The binder covers a face of a Leptospira DUF4087 domain-containing protein where several strands expose aromatic, aliphatic and charged side chains, bordered by loops and a helical segment near the C-terminus.

Target sequence: MERGKFEKRCGWLVNPTHSNIWLHDRDAEWIIAIQGGHQVSNDWEWPSFKSGQWIQTNPGGYGCACLRLRVIKETHKVLEIKTAKGISLKQCRKDPALN

The starting design is a helical minibinder of 94 residues: MSEEEREERERKKEILKKLRKERLEELKKEGIDNPELIEAVEKEDAKKMVEVTEKMPPIAALAAEIAAQFALVQGDPVAARMATRLYLRANEAQ

Modelled complex:
């Protein structure tokens, strides 16, 4: 298992069901959690989304966020999340690389 | 193949088997009877799930979510990305 450096990645934070979470950025789907499978190794804090920054889809949802995270580039697994910050949905909606 | 690789492959098989069962039950519960989608899920074929989902406007969000889960477990980044885009598109259109 090869360690990476912490890097900033921004995009759609997607959480459709309880234990399934990934970050959809310009490069890839960075796997934070998959039910029965991969989980980040550290305790991390969910972004504090402002009103209207989280779209509820029941039971989960999605929002636009920037994370500082450490990854395995070859498998797109997220090993650690240092910070996670919600940002306006417009930031992700206007980015053609994300849609 | 190393013992670690064999164990990981077996773990993935068990995850996918459980996911297939749960998602087929969910499709039945939601009244979704599209035969191409059902067959793709039965075969754990994420690429086919994406192809079918592109043609299913009213229920595309659930189909895209299922395709993304299979693709992510299977380590298929192209299918995972396509499925995620379909998921976002379906939810943003509402």
């Amino acid at each position: 298992m090869e360690r990476g450096k912490f890097e900033k990645r921004c995009g759609w934070l997607v959480n459709p069901t309880h234990s399934n979470i990934w970050l959809h950025d310009r490069d890839a789907e960075w796997i934070i959690a998959i039910q029965g499978g991969h989980q980040v190794s550290n305790d991390w804090e969910w972004p504090s989304f402002k009103s209207g920054q989280w779209i509820q889809t029941n039971p989960g949802g999605y929002g636009c966020a920037c994370l500082r995270l450490r990854v395995i580039k070859e498998t797109h697994k997220v090993l650690e999340i240092k910070t996670a910050k919600g940002i306006s949905l417009k930031q992700c909606r206007k980015d053609p690389a994300l849609n | 193949m190393s013992e670690e690789e064999r164990e990981e492959r077996e773990r993935k098989k068990e995850i996918l088997k459980k996911l297939r069962k749960e998602r087929l039950e969910e499709l039945k519960k939601e009244g979704i009877d599209n035969p191409e989608l059902i067959e793709a899920v039965e075969k754990e074929d994420a690429k086919k799930m994406v192809e079918v989902t592109e043609k299913m406007p009213p229920i595309a969000a659930l189909a895209a979510e299922i395709a993304a889960q299979f693709a992510l477990v299977q380590g298929d980044p192209v299918a995972a990305r396509m499925a995620t885009r379909l998921y976002l598109r379906a939810n943003e259109a509402q």

All structures here are computed, and every verdict on binding is a prediction drawn from them, not a measurement. Each mutant is made from the current lead, initially the starting design, and compared with it. Changes are always in the binder.

Glu65Gln removes the charge from a helix 4 residue that rests against target Pro16. With this change, the binder is predicted to bind about as before. Gln65 keeps the proline contact, which apparently needs no charge.

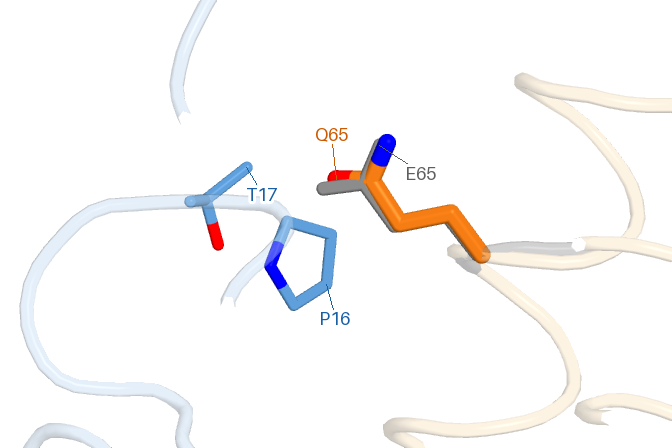
Glu65Gln, with the old side chain in gray, the new one in orange, and target Pro16 and Thr17 in blue. In every panel, a dashed line is a polar contact in that particular model; only those that persist from model to model count as bonds in the text.

Arg23His/Ala80Arg/Arg81His alters helices 1 and 5. Arg23 grazes target Thr17, and Ala80 touches target Glu29. Arg81 lies against target His24, forms a salt bridge with Glu29, and hydrogen-bonds to the backbone of Asp25, Arg26 and Ala97. Predicted binding is sharply down. The mutant cannot be placed reliably on the target, plausibly because the Arg81 network is lost, though no change is isolated.

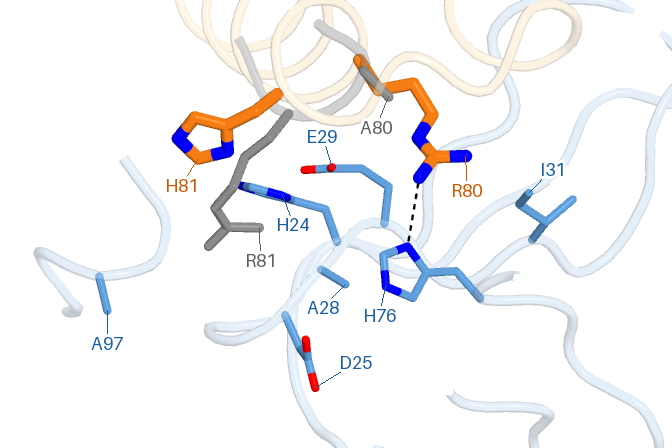
Arg81His and Ala80Arg, with target His24, Asp25, Glu29 and Ala97.

Thr84Ile replaces a helix 5 threonine that touches target His24 and hydrogen-bonds to Trp22 and Glu29. The prediction: no real difference. Ile84 packs against all three, so added nonpolar contact may offset the lost hydrogen bonds.

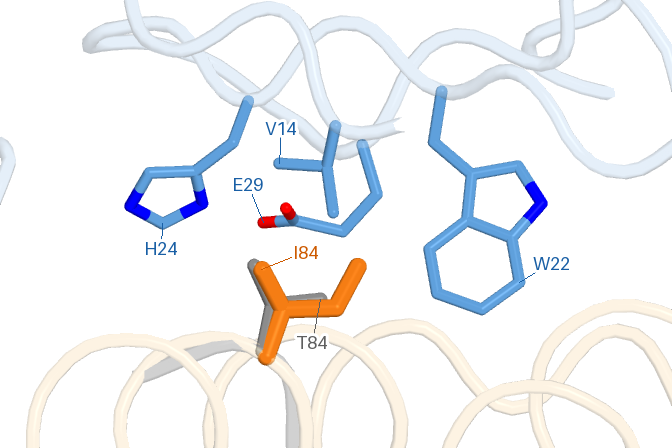
Thr84Ile, with target Trp22, His24 and Glu29.

Arg85Lys shortens a helix 5 side chain that touches target Asn99 and hydrogen-bonds to the backbone of Ala97. We expect it to leave binding about unchanged. Lys85 keeps Asn99 and trades the hydrogen bond for contact with target His24, seemingly an even exchange.

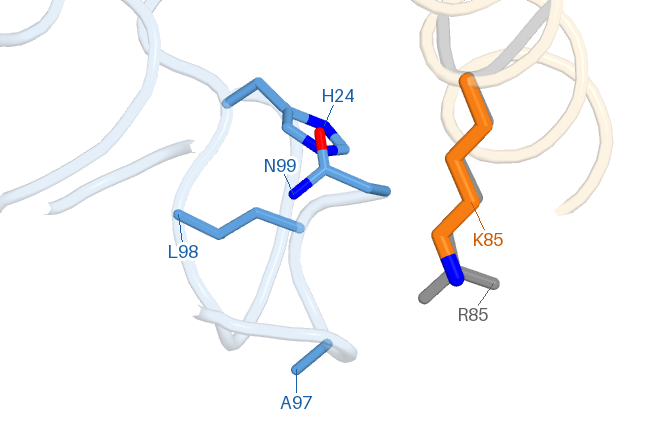
Arg85Lys, with target His24, Ala97 and Asn99.

Glu65Asp/Ala68Val/Arg81Phe changes the residues on target Pro16 and Trp22, along with the arginine paired with target Glu29. This binder is predicted to bind far less avidly. Asp65 and Val68 keep their partners, but Phe81 retains only target His24. A phenyl ring cannot supply arginine's salt bridge or backbone hydrogen bonds, which probably contributes.

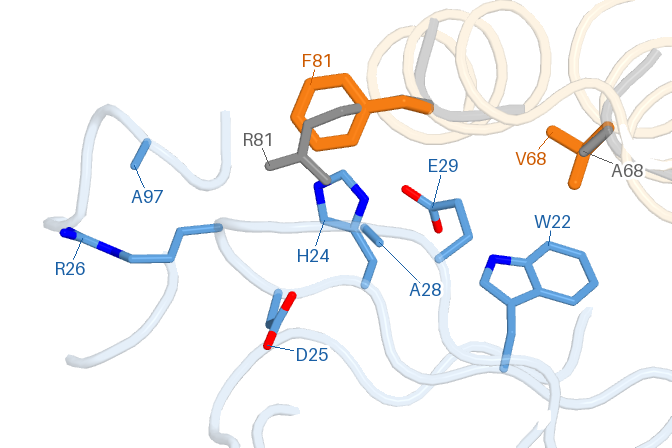
Arg81Phe and Ala68Val, with target Trp22, His24 and Glu29.

Thr84Ser removes a methyl group from the residue amid target Trp22, His24 and Glu29. Computed binding falls steeply. Ser84 touches Trp22 and hydrogen-bonds to His24 but loses Glu29, and the binder shifts, separating its Ile15, Glu65 and Ala68 from their partners. Serine may be too small to seat helix 5.

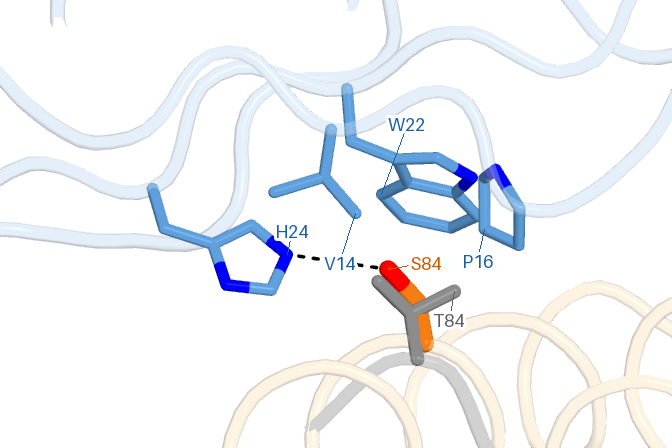
Thr84Ser, with the old binder laid onto the new pose, beside target Trp22 and His24.

Leu72Met/Thr84Ile/Arg89Lys revisits the threonine beside target His24. Leu72, in helix 4, touches target Trp22, Glu29, Ile31 and Ile34, while Arg89 has no lasting partner. The prediction: better. Met72 keeps the three hydrophobic partners and leaves Glu29, Ile84 packs as it did alone, and binder Asn91 gains target Thr57. Flexible methionine may suit this nonpolar patch, but credit belongs to the combination. All three changes are carried forward as the current lead.

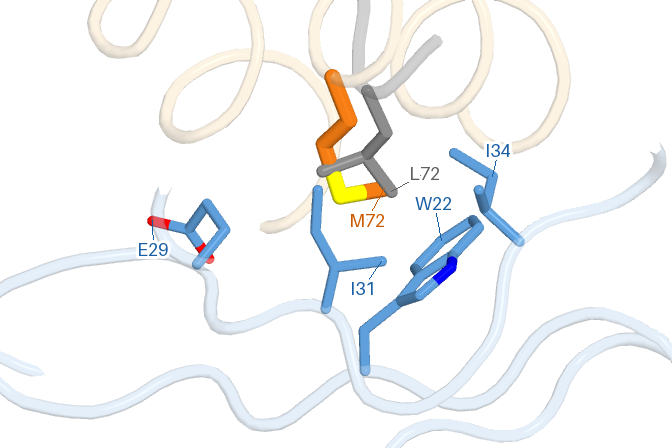
Leu72Met, with target Trp22, Glu29, Ile31 and Ile34.

Arg23Gln/Met72Tyr/Arg81Trp replaces an arginine that now brushes target Gln35, the methionine on the nonpolar patch, and the arginine bridging to target Glu29. The mutant is expected to bind much more weakly. No dependable bound arrangement emerges. Two bulky rings may crowd the interface, and tryptophan cannot form the salt bridge.

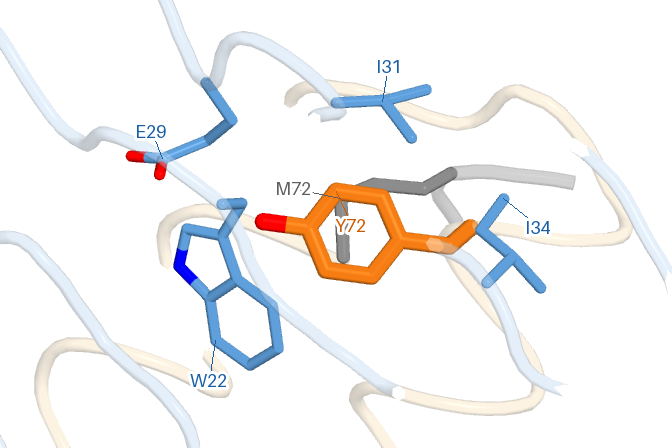
Met72Tyr, with target Trp22, Glu29, Ile31 and Ile34.

Asp33Lys reverses the charge of a loop residue that makes no persistent contact with the target. With it, the binder is predicted to bind more avidly. Lys33 also has no partner, although binder Pro77 regains a contact with target His76 that the starting design had. The contacts do not clearly explain the gain. This mutant becomes the current lead.

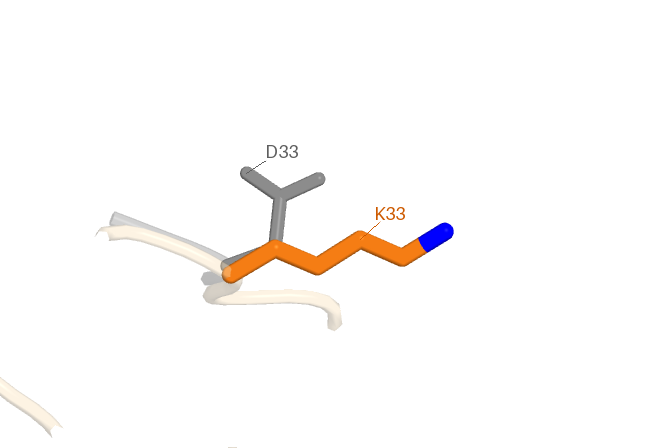
Asp33Lys, with no target residue near enough to draw.

In Thr53Val/Glu65Gln/Met82Lys, only Glu65 engages the target, touching Pro16 and, in the current lead, hydrogen-bonding to Thr17. Predicted binding is far lower. Gln65 keeps only the proline, and Val53 and Lys82 find no partners. The lost hydrogen bond may matter, as may effects within the binder.

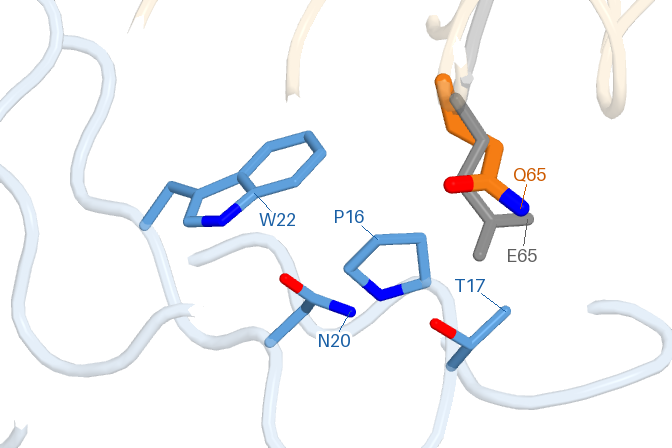
Glu65Gln, with target Pro16, Thr17, Asn20 and Trp22.

Glu30Lys/Tyr87Phe/Asn91Ala changes one residue outside the interface and two in helix 5. Tyr87 covers target Val14 and Pro16 and hydrogen-bonds to Thr57, while Asn91 touches target Thr57 and Tyr62. The prediction: much worse. Phe87 and Ala91 both lose Thr57 but keep their other partners, suggesting that polar groups help secure this end of the helix. Lys30 remains without a partner, but could also contribute.

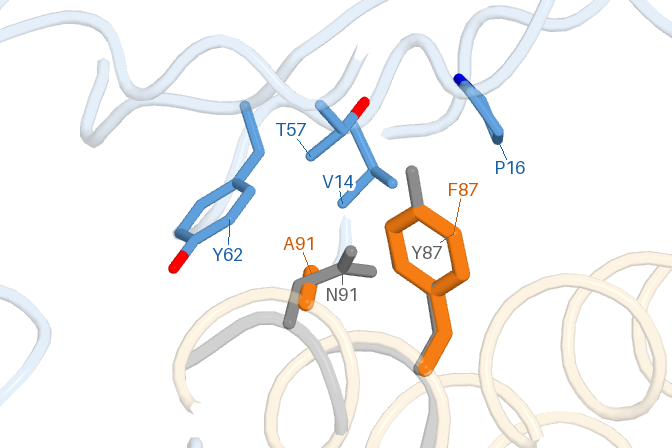
Tyr87Phe and Asn91Ala, with target Val14, Pro16, Thr57 and Tyr62.

Glu65Gln is next made alone in the current lead, where the glutamate meets target Pro16 and Thr17. We expect it to weaken binding greatly. Gln65 touches both but loses the hydrogen bond to Thr17, and binder Gln69 leaves target Trp22. A carboxylate is the stronger hydrogen-bond acceptor, and the starting design had no such bond to lose, which may explain why the same change was neutral there.

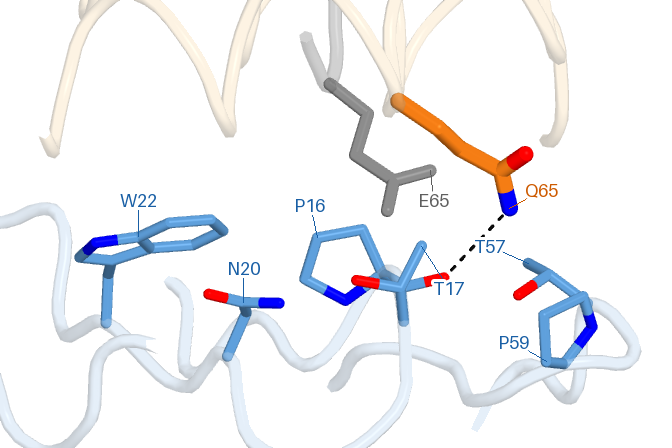
Glu65Gln, with target Pro16, Thr17, Trp22 and Thr57.

Glu30Ser/Gln69Glu/Ile84Ser alters the noncontacting Glu30, a helix 4 glutamine on target Asn20 and Trp22, and the isoleucine on target Trp22, His24 and Glu29. With these changes, modelled binding is far weaker. The binder's placement is uncertain. Serine at 84 is suspect from its earlier result, though the new charge at 69 may add to the cost.

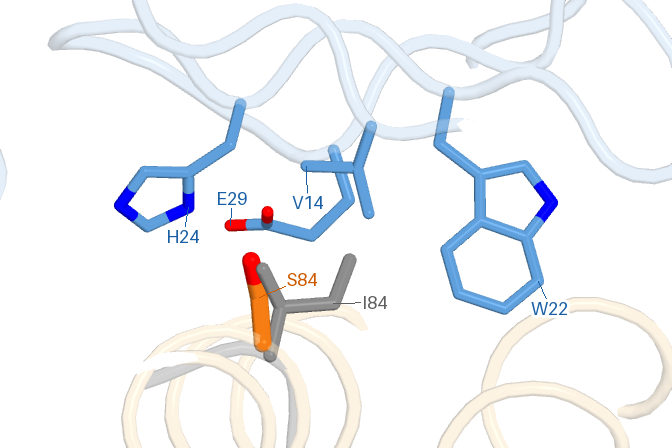
Ile84Ser, with the mutant laid onto the earlier design's pose, beside target Trp22, His24 and Glu29.

Arg11Ala/Ile84Val/Arg85Lys trims the same isoleucine and replaces two arginines, Arg11 with no regular partner and Arg85 on target Ala97 and Asn99. Computed binding is sharply down. Val84 keeps its partners and Lys85 keeps Asn99, but neither Lys85 nor binder Arg81 now bonds to the Ala97 backbone. Losing both links may be the cause, since Arg85Lys alone was tolerated in the starting design.

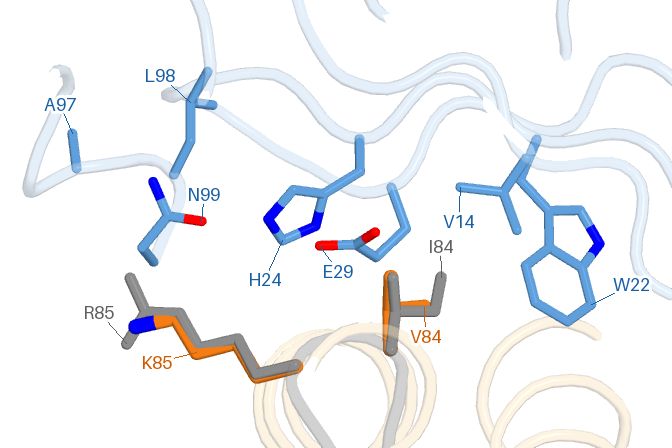
Ile84Val and Arg85Lys, with target Trp22, His24, Glu29, Ala97 and Asn99.

Arg20Lys preserves the charge of a helix 1 residue with no settled target contact. The prediction: worse. Lys20 has none either, yet binder Met72 loses target Ile31 and Ile34, and binder Gln69 loses target Asn20. The effect appears indirect, perhaps through the seating of helix 4.

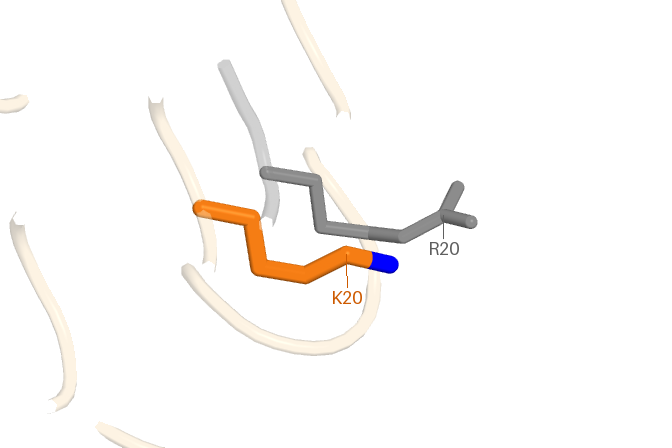
Arg20Lys, with no target residue close enough to show.

Thr53Val, made alone, swaps a hydroxyl for a methyl in helix 3, off the interface. It is expected to weaken binding severely. Val53 gains no partner. Binder Pro77 and Ala80 lose target His76 and Glu29, while binder Glu92 gains target Tyr62. These shifts do not readily explain so large a loss.

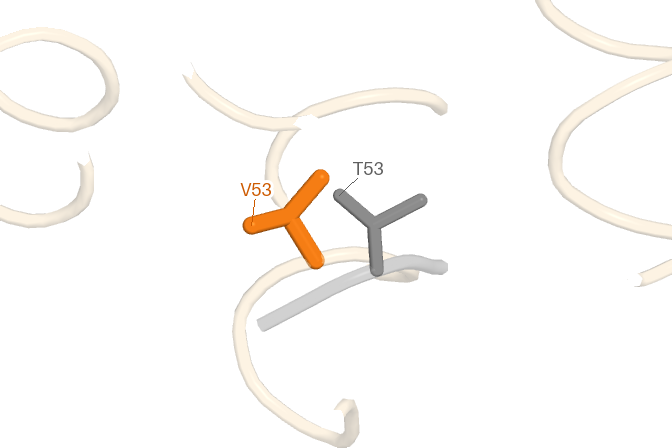
Thr53Val, with no target residue within drawing range.

Arg11His/Met72Ile/Arg85Asn changes the unpartnered Arg11, the methionine on target Trp22, Ile31 and Ile34, and the arginine on target Ala97 and Asn99. This binder is predicted to bind less avidly. His11 stays free and Ile72 keeps the patch, but Asn85 exchanges both partners for a hydrogen bond to target His24. Its shorter reach may be responsible, or the branching of Ile72.

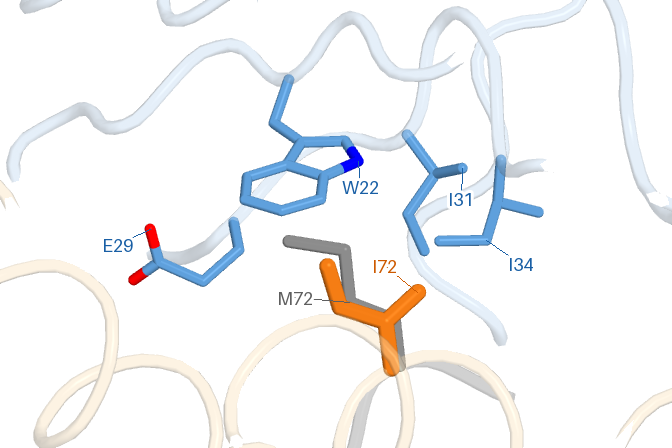
Met72Ile, with target Trp22, Glu29, Ile31 and Ile34.

Arg11Tyr puts an aromatic ring at a helix 1 position that has no stable hold on the target. Predicted binding is down. Tyr11 only grazes target Gly36, which leaves the loss unexplained.

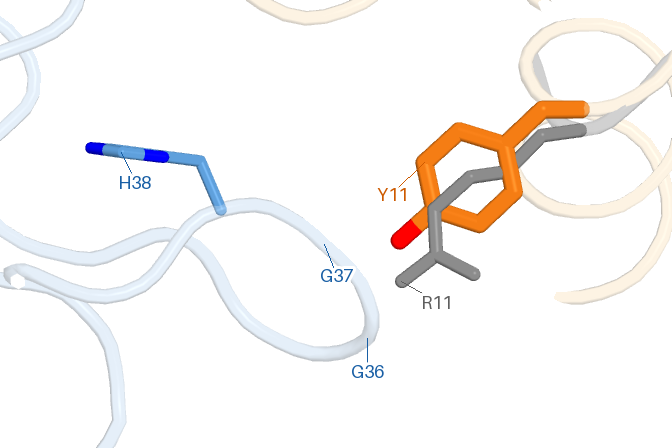
Arg11Tyr, with target Gly36, Gly37 and His38.

The best design overall carries Asp33Lys/Leu72Met/Thr84Ile/Arg89Lys and is predicted to bind far better than the starting design.

Final sequence: MSEEEREERERKKEILKKLRKERLEELKKEGIKNPELIEAVEKEDAKKMVEVTEKMPPIAALAAEIAAQFAMVQGDPVAARMAIRLYLKANEAQ

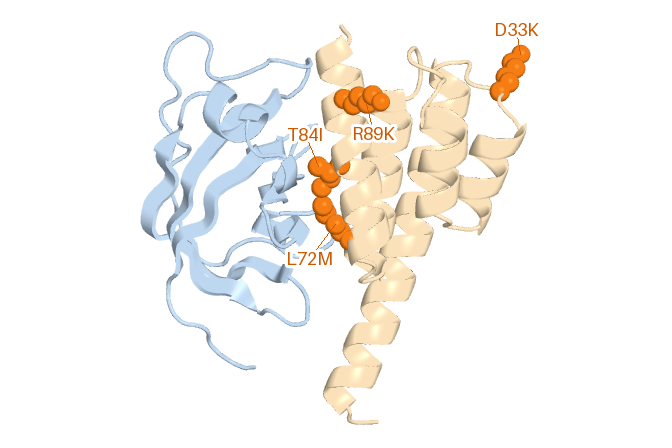
The final complex, with the target in pale blue, the binder in pale orange, and side chains that differ from the start as orange spheres.

The predictions favor a binder whose helices 4 and 5 combine nonpolar packing around target Trp22 with polar anchors. Binder Ala68, Gln69, Met72 and Ile84 surround that tryptophan, with methionine also reaching target Ile31 and Ile34. Position 84 accepts isoleucine or threonine. Arginine is favored at 81, where it joins target Glu29 and the nearby backbone, although its replacements were tested only alongside other changes. The predictions also favor glutamate at 65 for target Thr17, a long basic side chain at 85 for the target's C-terminus, and, less certainly, tyrosine at 87 and asparagine at 91 for target Thr57.

They disfavor serine at 84, rings at 81, and glutamine at 65 once the hydrogen bond to target Thr17 has formed. Away from the interface, they favor lysine at 33 and keeping binder Arg11, Arg20 and Thr53, since even a conservative change at a noncontacting position can cost predicted affinity.